Student: A lone phenylalanine stands out in this largely polar site on an ArsR family transcriptional regulator from Agreia sp. VKM Ac-1783.

The target is: MNDEIDRIFHALADATRRDIVRRAITDGHSVTSLAEHYDMSFAAVQKHVQVLERALLVTKERRGREQLVRGRVDTIGRAATLLQAYEQIWAQRALHIDEILAEDTPKEQS

The starting 88-residue minibinder is: SKEAKRLGKMSDEDFASYLLDLVDEVFGEDSSEEDIADHILNAVLYAMPGADPEAIQARLDRLEKGAKKKKAKPKIVAAFKIARKRAQ

Predicted complex (target, then binder):
Amino acid sequence: MNDEIDRIFHALADATRRDIVRRAITDGHSVTSLAEHYDMSFAAVQKHVQVLERALLVTKERRGREQLVRGRVDTIGRAATLLQAYEQIWAQRALHIDEILAEDTPKEQS
Amino acid sequence: SKEAKRLGKMSDEDFASYLLDLVDEVFGEDSSEEDIADHILNAVLYAMPGADPEAIQARLDRLEKGAKKKKAKPKIVAAFKIARKRAQ
């Protein structure tokens, strides 16, 4: 479980890989199509895609002889859930402050 | 692209070596034949843009033979067979 989260954030720590994920969420892209967007070798693009697949951030779907790369929503959701948990700590602190202020304010309305 | 043209001009022997190096760089002992086949096919399609399926399959057949001559591991040879089937 923790190893999976580590792989996800490691994979996302690279700007090229984040851009690949963004494109793959929108539409399936062949590795050839992805390679045309970046000023790097085809082998380097394939390696980036492999890192993303091992992190389960993308899947490979066969369409005829070409292989399409698509973003994997459940994996992205796991990363988002962790980050939201951090934000909930702050939300709970803000809510507690609001409760304290409400106790000092008359409640005869409503 | 310049890289795709360079790869497309390689002899079968040189391209087989390129593919074996590509596979060796990316994959370890726990990698599946299917994953290796995908990378091989992606590279061949990149090097041969617009080629019909028969041309791709024929190239992969010759590349498999070259890989065997270079004593590639059985898993890698099997991956060439999978790639050829997927090139249709």

Tutor: The structures and binding effects here are all computed predictions, with no experimental measurements behind them.

Student: Would the binder improve with glutamate 3 to histidine, alanine 51 to phenylalanine, aspartate 52 to asparagine and arginine 86 to serine?

Tutor: Probably not; it is predicted to fall far short. In the starting design, our baseline, Glu3 in the first helix hydrogen-bonds to the backbone of that phenylalanine, target Phe42. The binder's Ala51 backbone bonds to target Arg65. The variant has no reliable placement, so no single edit can be blamed.

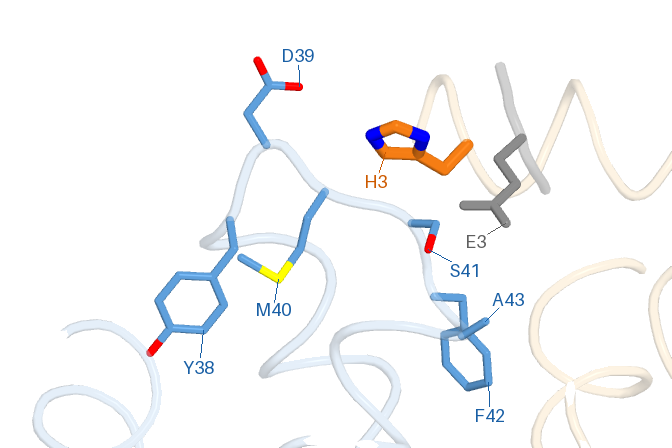
Glutamate 3 to histidine near target Ser41 and Phe42, with the old side chain gray, the new one orange and target residues blue. Each close-up shows one of several predicted models, with close polar atoms joined by dashes; a bond that most other predictions lack is treated as absent in the text.

Student: What is expected from glutamate 25 to valine, leucine 45 to aspartate, tyrosine 46 to leucine and glutamine 88 to leucine?

Tutor: Much weaker predicted binding, with no convincing complex. The baseline's Glu25 forms a salt bridge with target Lys47, while its Leu45 and Tyr46 rest against target Arg65 and Phe42, respectively. Disturbing all three may remove too much support.

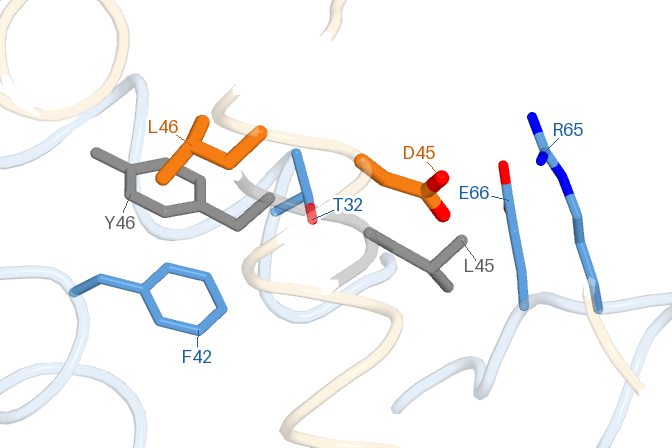
Tyrosine 46 to leucine and leucine 45 to aspartate, near target Phe42 and Arg65.

Student: Would phenylalanine 27 to leucine count as affinity-maturing?

Tutor: Yes, predicted affinity rises. The binder's Phe27, in a loop, only grazes target Gln50 and Arg54, whereas leucine settles against Gln50. Binder Val26 and Tyr46 also gain contacts with target Gln46 and Ala35, suggesting that the smaller side chain allows a closer fit. This becomes the baseline.

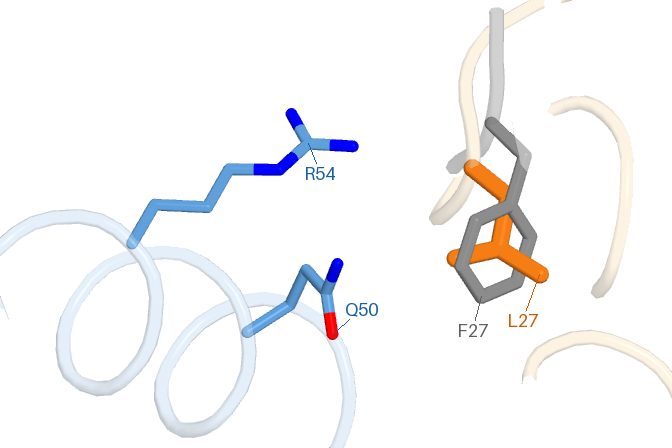
Phenylalanine 27 to leucine, near target Gln50 and Arg54.

Student: Can glutamate 3 to leucine be regarded as beneficial?

Tutor: No, it is predicted to be severely detrimental. Binder Glu3 lies against target Ser41 and bonds to the Phe42 backbone. Leucine's side chain cannot hydrogen-bond, and the variant finds no dependable position, so that bond probably acts as an anchor.

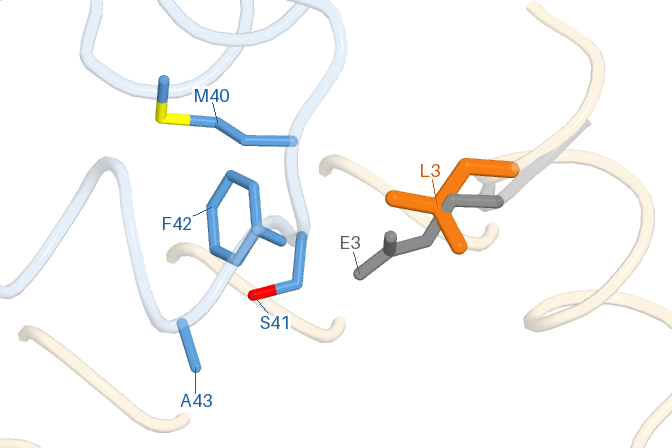
Glutamate 3 to leucine, near target Ser41 and Phe42.

Student: How does binding shift, if at all, with leucine 41 to lysine and leucine 45 to tyrosine?

Tutor: Sharply downward, in the prediction. Both leucines, in the binder's third helix, lean on target Arg65. Tyrosine keeps that contact but loses target Glu66, and lysine hardly reaches Arg65, perhaps because their charges repel. Binder Asp38 also loses its salt bridge to target Arg62. Either edit could be responsible.

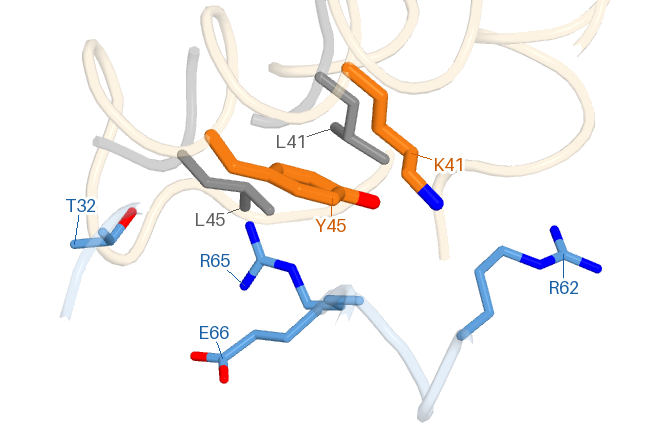
Leucine 45 to tyrosine and leucine 41 to lysine, near target Arg62, Arg65 and Glu66.

Student: If asparagine 42 to aspartate and alanine 51 to serine were the only differences, would binding stay the same?

Tutor: No, it is expected to increase, and both edits join the baseline. Binder Asp42 still meets target Phe42 but gives up asparagine's hydrogen bonds to target Gln46 and Gln67. Ser51 preserves the backbone bond to target Arg65. Elsewhere, binder Tyr18 gains a bond to the target's Ala43 backbone, and Leu22 reaches target Gln46. Those gains may outweigh the losses, but neither edit is isolated.

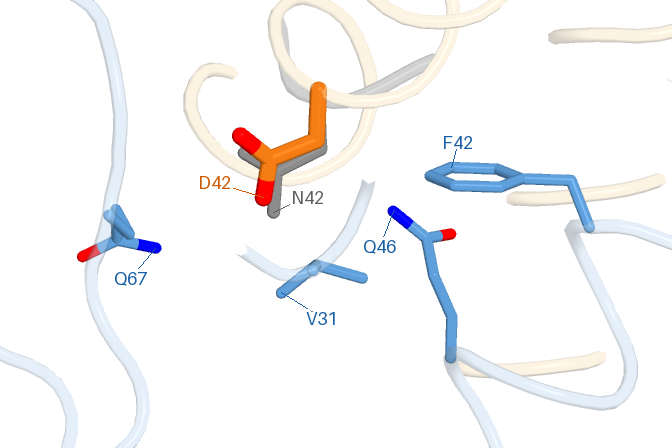
Asparagine 42 to aspartate, near target Val31, Phe42, Gln46 and Gln67.

Student: Assuming the arginine 86 to leucine variant were built, would it beat the baseline?

Tutor: Probably not; they are predicted to be about even. Either side chain, in the binder's fifth helix, rests against target Arg62. Leucine removes a close pairing of positive charges without evident benefit, so the baseline stands.

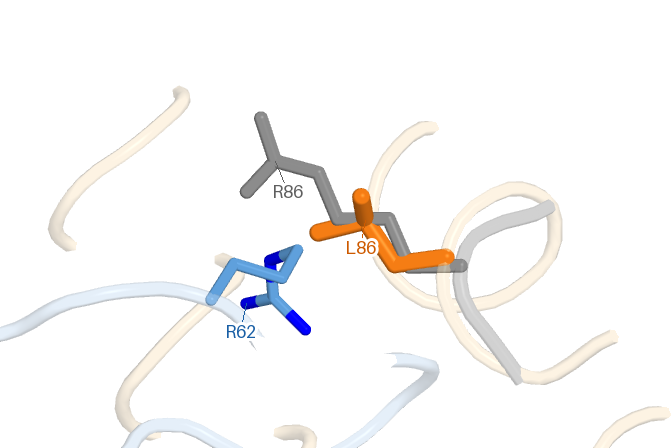
Arginine 86 to leucine, beside target Arg62.

Student: What is the expected outcome of aspartate 52 to serine?

Tutor: Essentially unchanged binding is expected. This binder loop position only skims target Arg65 with either residue, which may be why its charge matters little. The baseline keeps aspartate.

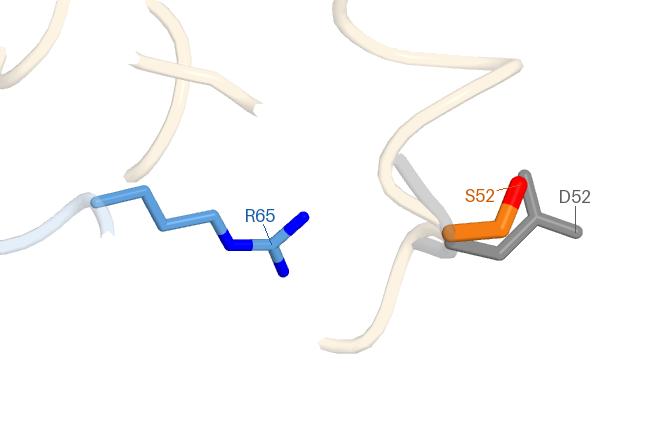
Aspartate 52 to serine, beside target Arg65.

Student: Would histidine 39 to glutamate, together with aspartate 52 to serine, mature affinity?

Tutor: No, it erodes predicted affinity. Binder His39, in the third helix, lies against target Gln46 and bonds to it through its backbone. Glutamate bonds to Gln46 through its side chain and adds a salt bridge to target Lys60, but binder Tyr18, Leu22 and Leu41 each lose a contact. Since the serine edit alone is neutral, glutamate seems costly in this setting.

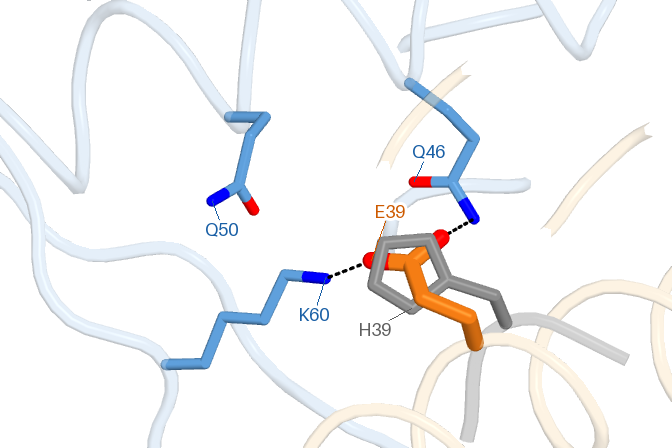
Histidine 39 to glutamate, near target Gln46, Gln50 and Lys60.

Student: Is leucine 41 to arginine beneficial for engaging the target?

Tutor: No, it is modelled as detrimental. Leucine's packing against target Arg65 gives way to a hydrogen bond with that residue's backbone, while binder Ser51 loses its own bond there. The target's arginine has a hydrocarbon stem and a positive tip, so a nonpolar neighbor may suit it better.

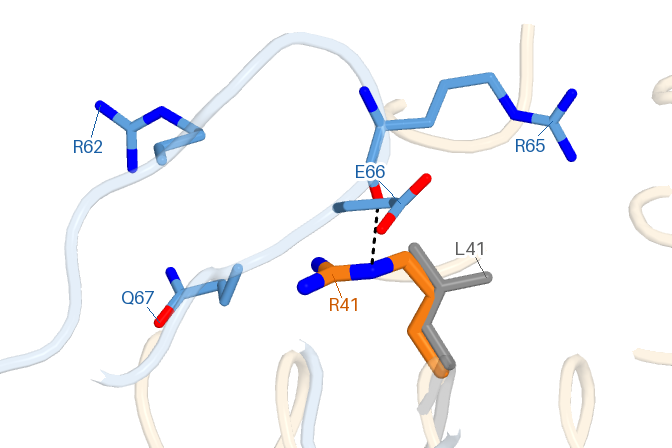
Leucine 41 to arginine, near target Arg62, Arg65 and Gln67.

Student: Can you tell me how binding shifts with tyrosine 18 to phenylalanine, histidine 39 to glutamine, leucine 45 to glutamate and glutamate 54 to lysine?

Tutor: Computed binding shifts far downward. Binder Gln39 adds hydrogen bonds to target Gln46 and Gln50, but Phe18 lacks the hydroxyl that bonds to target Ala43. Position 45 trades packing against target Arg65 for a salt bridge with target Arg62, which binder Asp38 loses, so the two acids may compete. Binder position 54 makes no lasting contact either way.

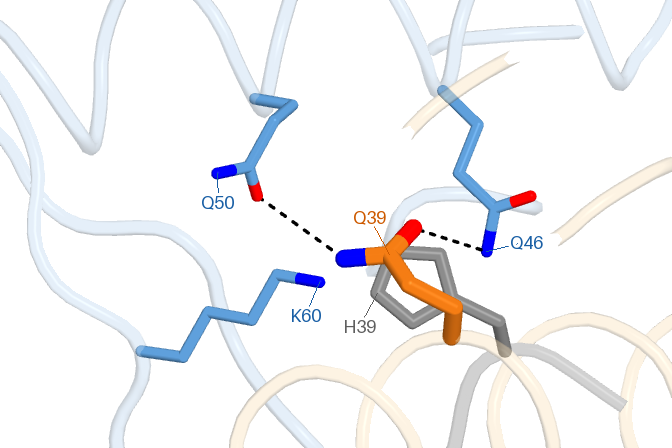
Histidine 39 to glutamine, near target Gln46, Gln50 and Lys60.

Student: Would binding remain the same with glutamate 3 to leucine, tyrosine 18 to alanine, glutamate 25 to aspartate and aspartate 52 to glutamate?

Tutor: No, it is predicted to decrease greatly, leaving no trustworthy placement. The binder loses the side chains that bond to the backbones of target Phe42 and Ala43, while the other two positions have only marginal contacts to lose. Leucine at position 3 is damaging alone and may suffice here.

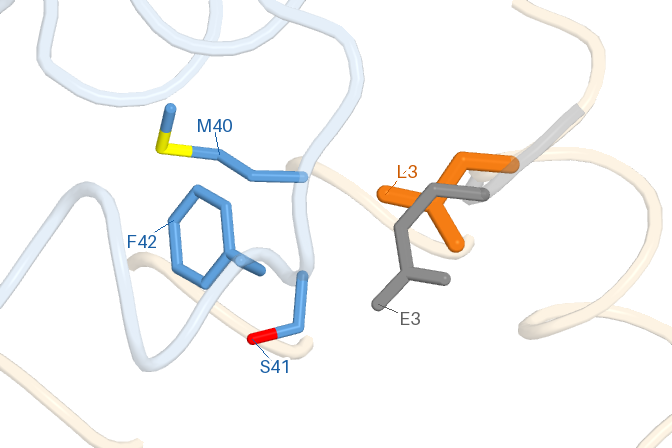
Glutamate 3 to leucine near target Ser41 and Phe42, with the variant laid onto the earlier design's pose.

Student: Would a variant with glycine 8 to alanine and histidine 39 to glutamine outdo the baseline?

Tutor: Probably not; its predicted binding falls short. Binder position 8 has no stable target contact before or after. Gln39 bonds to target Gln46 without histidine's packing, and binder Tyr18, Leu22 and Asp42 each lose a contact. A regained salt bridge from Glu25 to target Lys47 apparently cannot compensate.

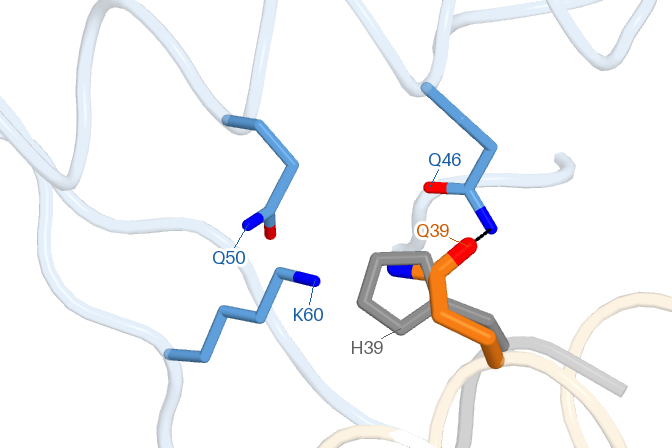
Histidine 39 to glutamine, with target Gln46, Gln50 and Lys60.

Student: What should I expect from glutamate 3 to tryptophan, leucine 22 to valine, valine 26 to tyrosine and tyrosine 46 to tryptophan?

Tutor: Greatly diminished predicted binding, with no credible bound arrangement. In the baseline, Leu22 and Val26 fit against target Ala43 and Gln46, and Tyr46 covers target Thr32, Ala35 and Phe42. Three larger side chains may crowd the interface, though losing the Glu3 anchor could be enough.

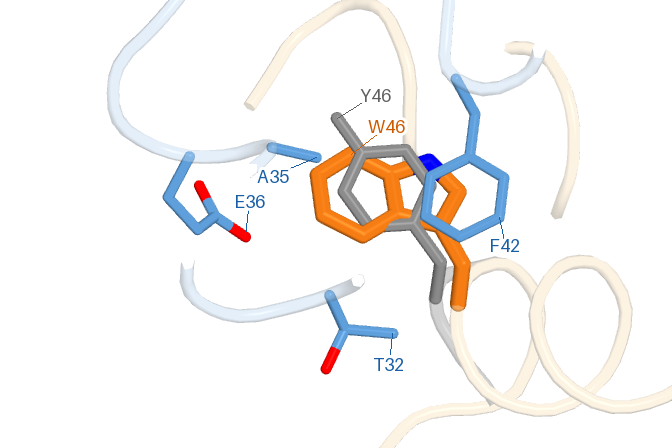
Tyrosine 46 to tryptophan, near target Thr32, Ala35 and Phe42.

Student: Is it affinity-maturing to combine glutamate 25 to lysine, histidine 39 to glutamate, aspartate 52 to serine and arginine 86 to leucine?

Tutor: Yes, predicted affinity improves, and all four enter the baseline. Binder Glu39 now holds target Gln46 through both backbone and side chain while bridging to target Lys60. Leu86 meets target Arg62 without charge repulsion, and Lys25 and Ser52 only brush the target. Three of these edits bring no gain in earlier variants, and Lys25 is never isolated, so the contacts don't fully explain the improvement.

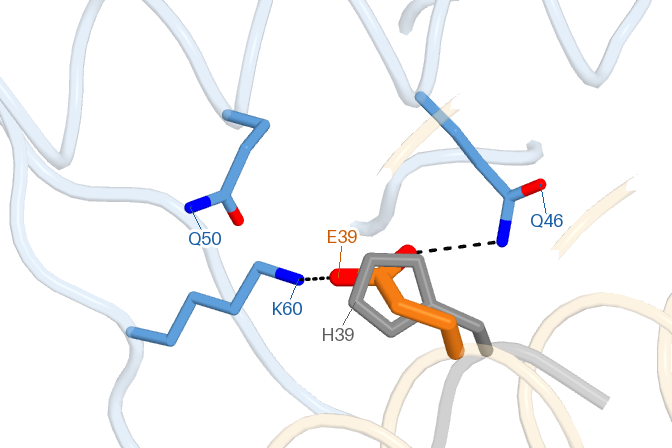
Histidine 39 to glutamate, with target Gln46, Gln50 and Lys60.

Student: Is there any benefit in leucine 27 to valine, serine 31 to alanine, glutamate 33 to aspartate and glutamate 39 to asparagine?

Tutor: No, together they are predicted to be inconsequential, so the baseline stays. Binder Val27 still contacts target Gln50, and positions 31 and 33 remain without steady contacts. Asn39 keeps both bonds to target Gln46 but loses the Lys60 salt bridge, perhaps offset by binder Pro53 meeting target Arg65.

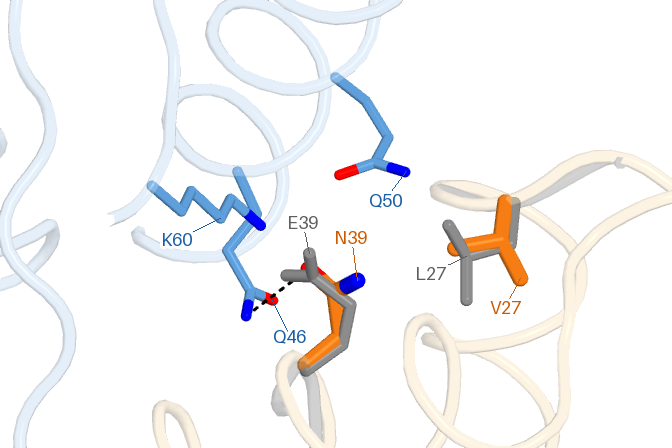
Glutamate 39 to asparagine and leucine 27 to valine, near target Gln46, Gln50 and Lys60.

Student: Which design is best overall?

Tutor: The one carrying Lys25, Leu27, Glu39, Asp42, Ser51, Ser52 and Leu86. It is predicted to bind far better than the start, with a confidently modelled interface.

Its sequence is: SKEAKRLGKMSDEDFASYLLDLVDKVLGEDSSEEDIADEILDAVLYAMPGSSPEAIQARLDRLEKGAKKKKAKPKIVAAFKIARKLAQ

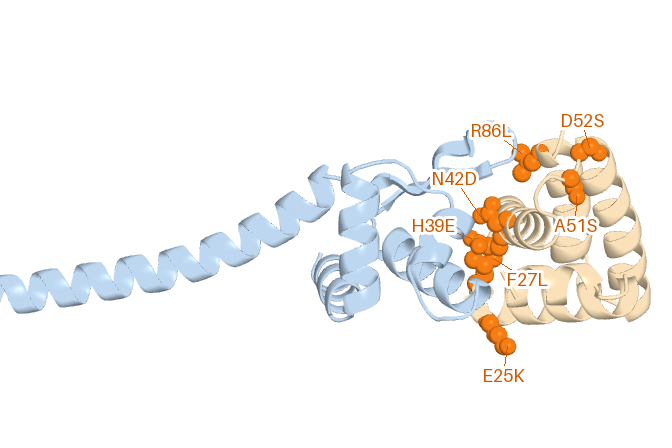
The final complex, with the target pale blue, the binder pale orange and side chains that differ from the start as orange spheres.

Student: So what does this target want from a binder?

Tutor: The predictions favor glutamate at binder position 3, bonding to the backbone of target Phe42, with binder Tyr46 against that same residue. They favor modest aliphatic side chains at binder positions 22, 26 and 27, along target Ala43, Gln46 and Gln50, and leucines at 41 and 45 against target Arg65, which also bonds to the backbone of binder position 51.

Binder Asp30, Asp38 and Glu39 pair with target Arg54, Arg62 and Lys60, respectively. Position 39 seems to want a polar partner for target Gln46, although which one works depends on the surrounding edits.

The predictions argue against replacing Glu3, putting positive charge at binder position 41, or buying a new salt bridge or hydrogen bond at the price of established packing.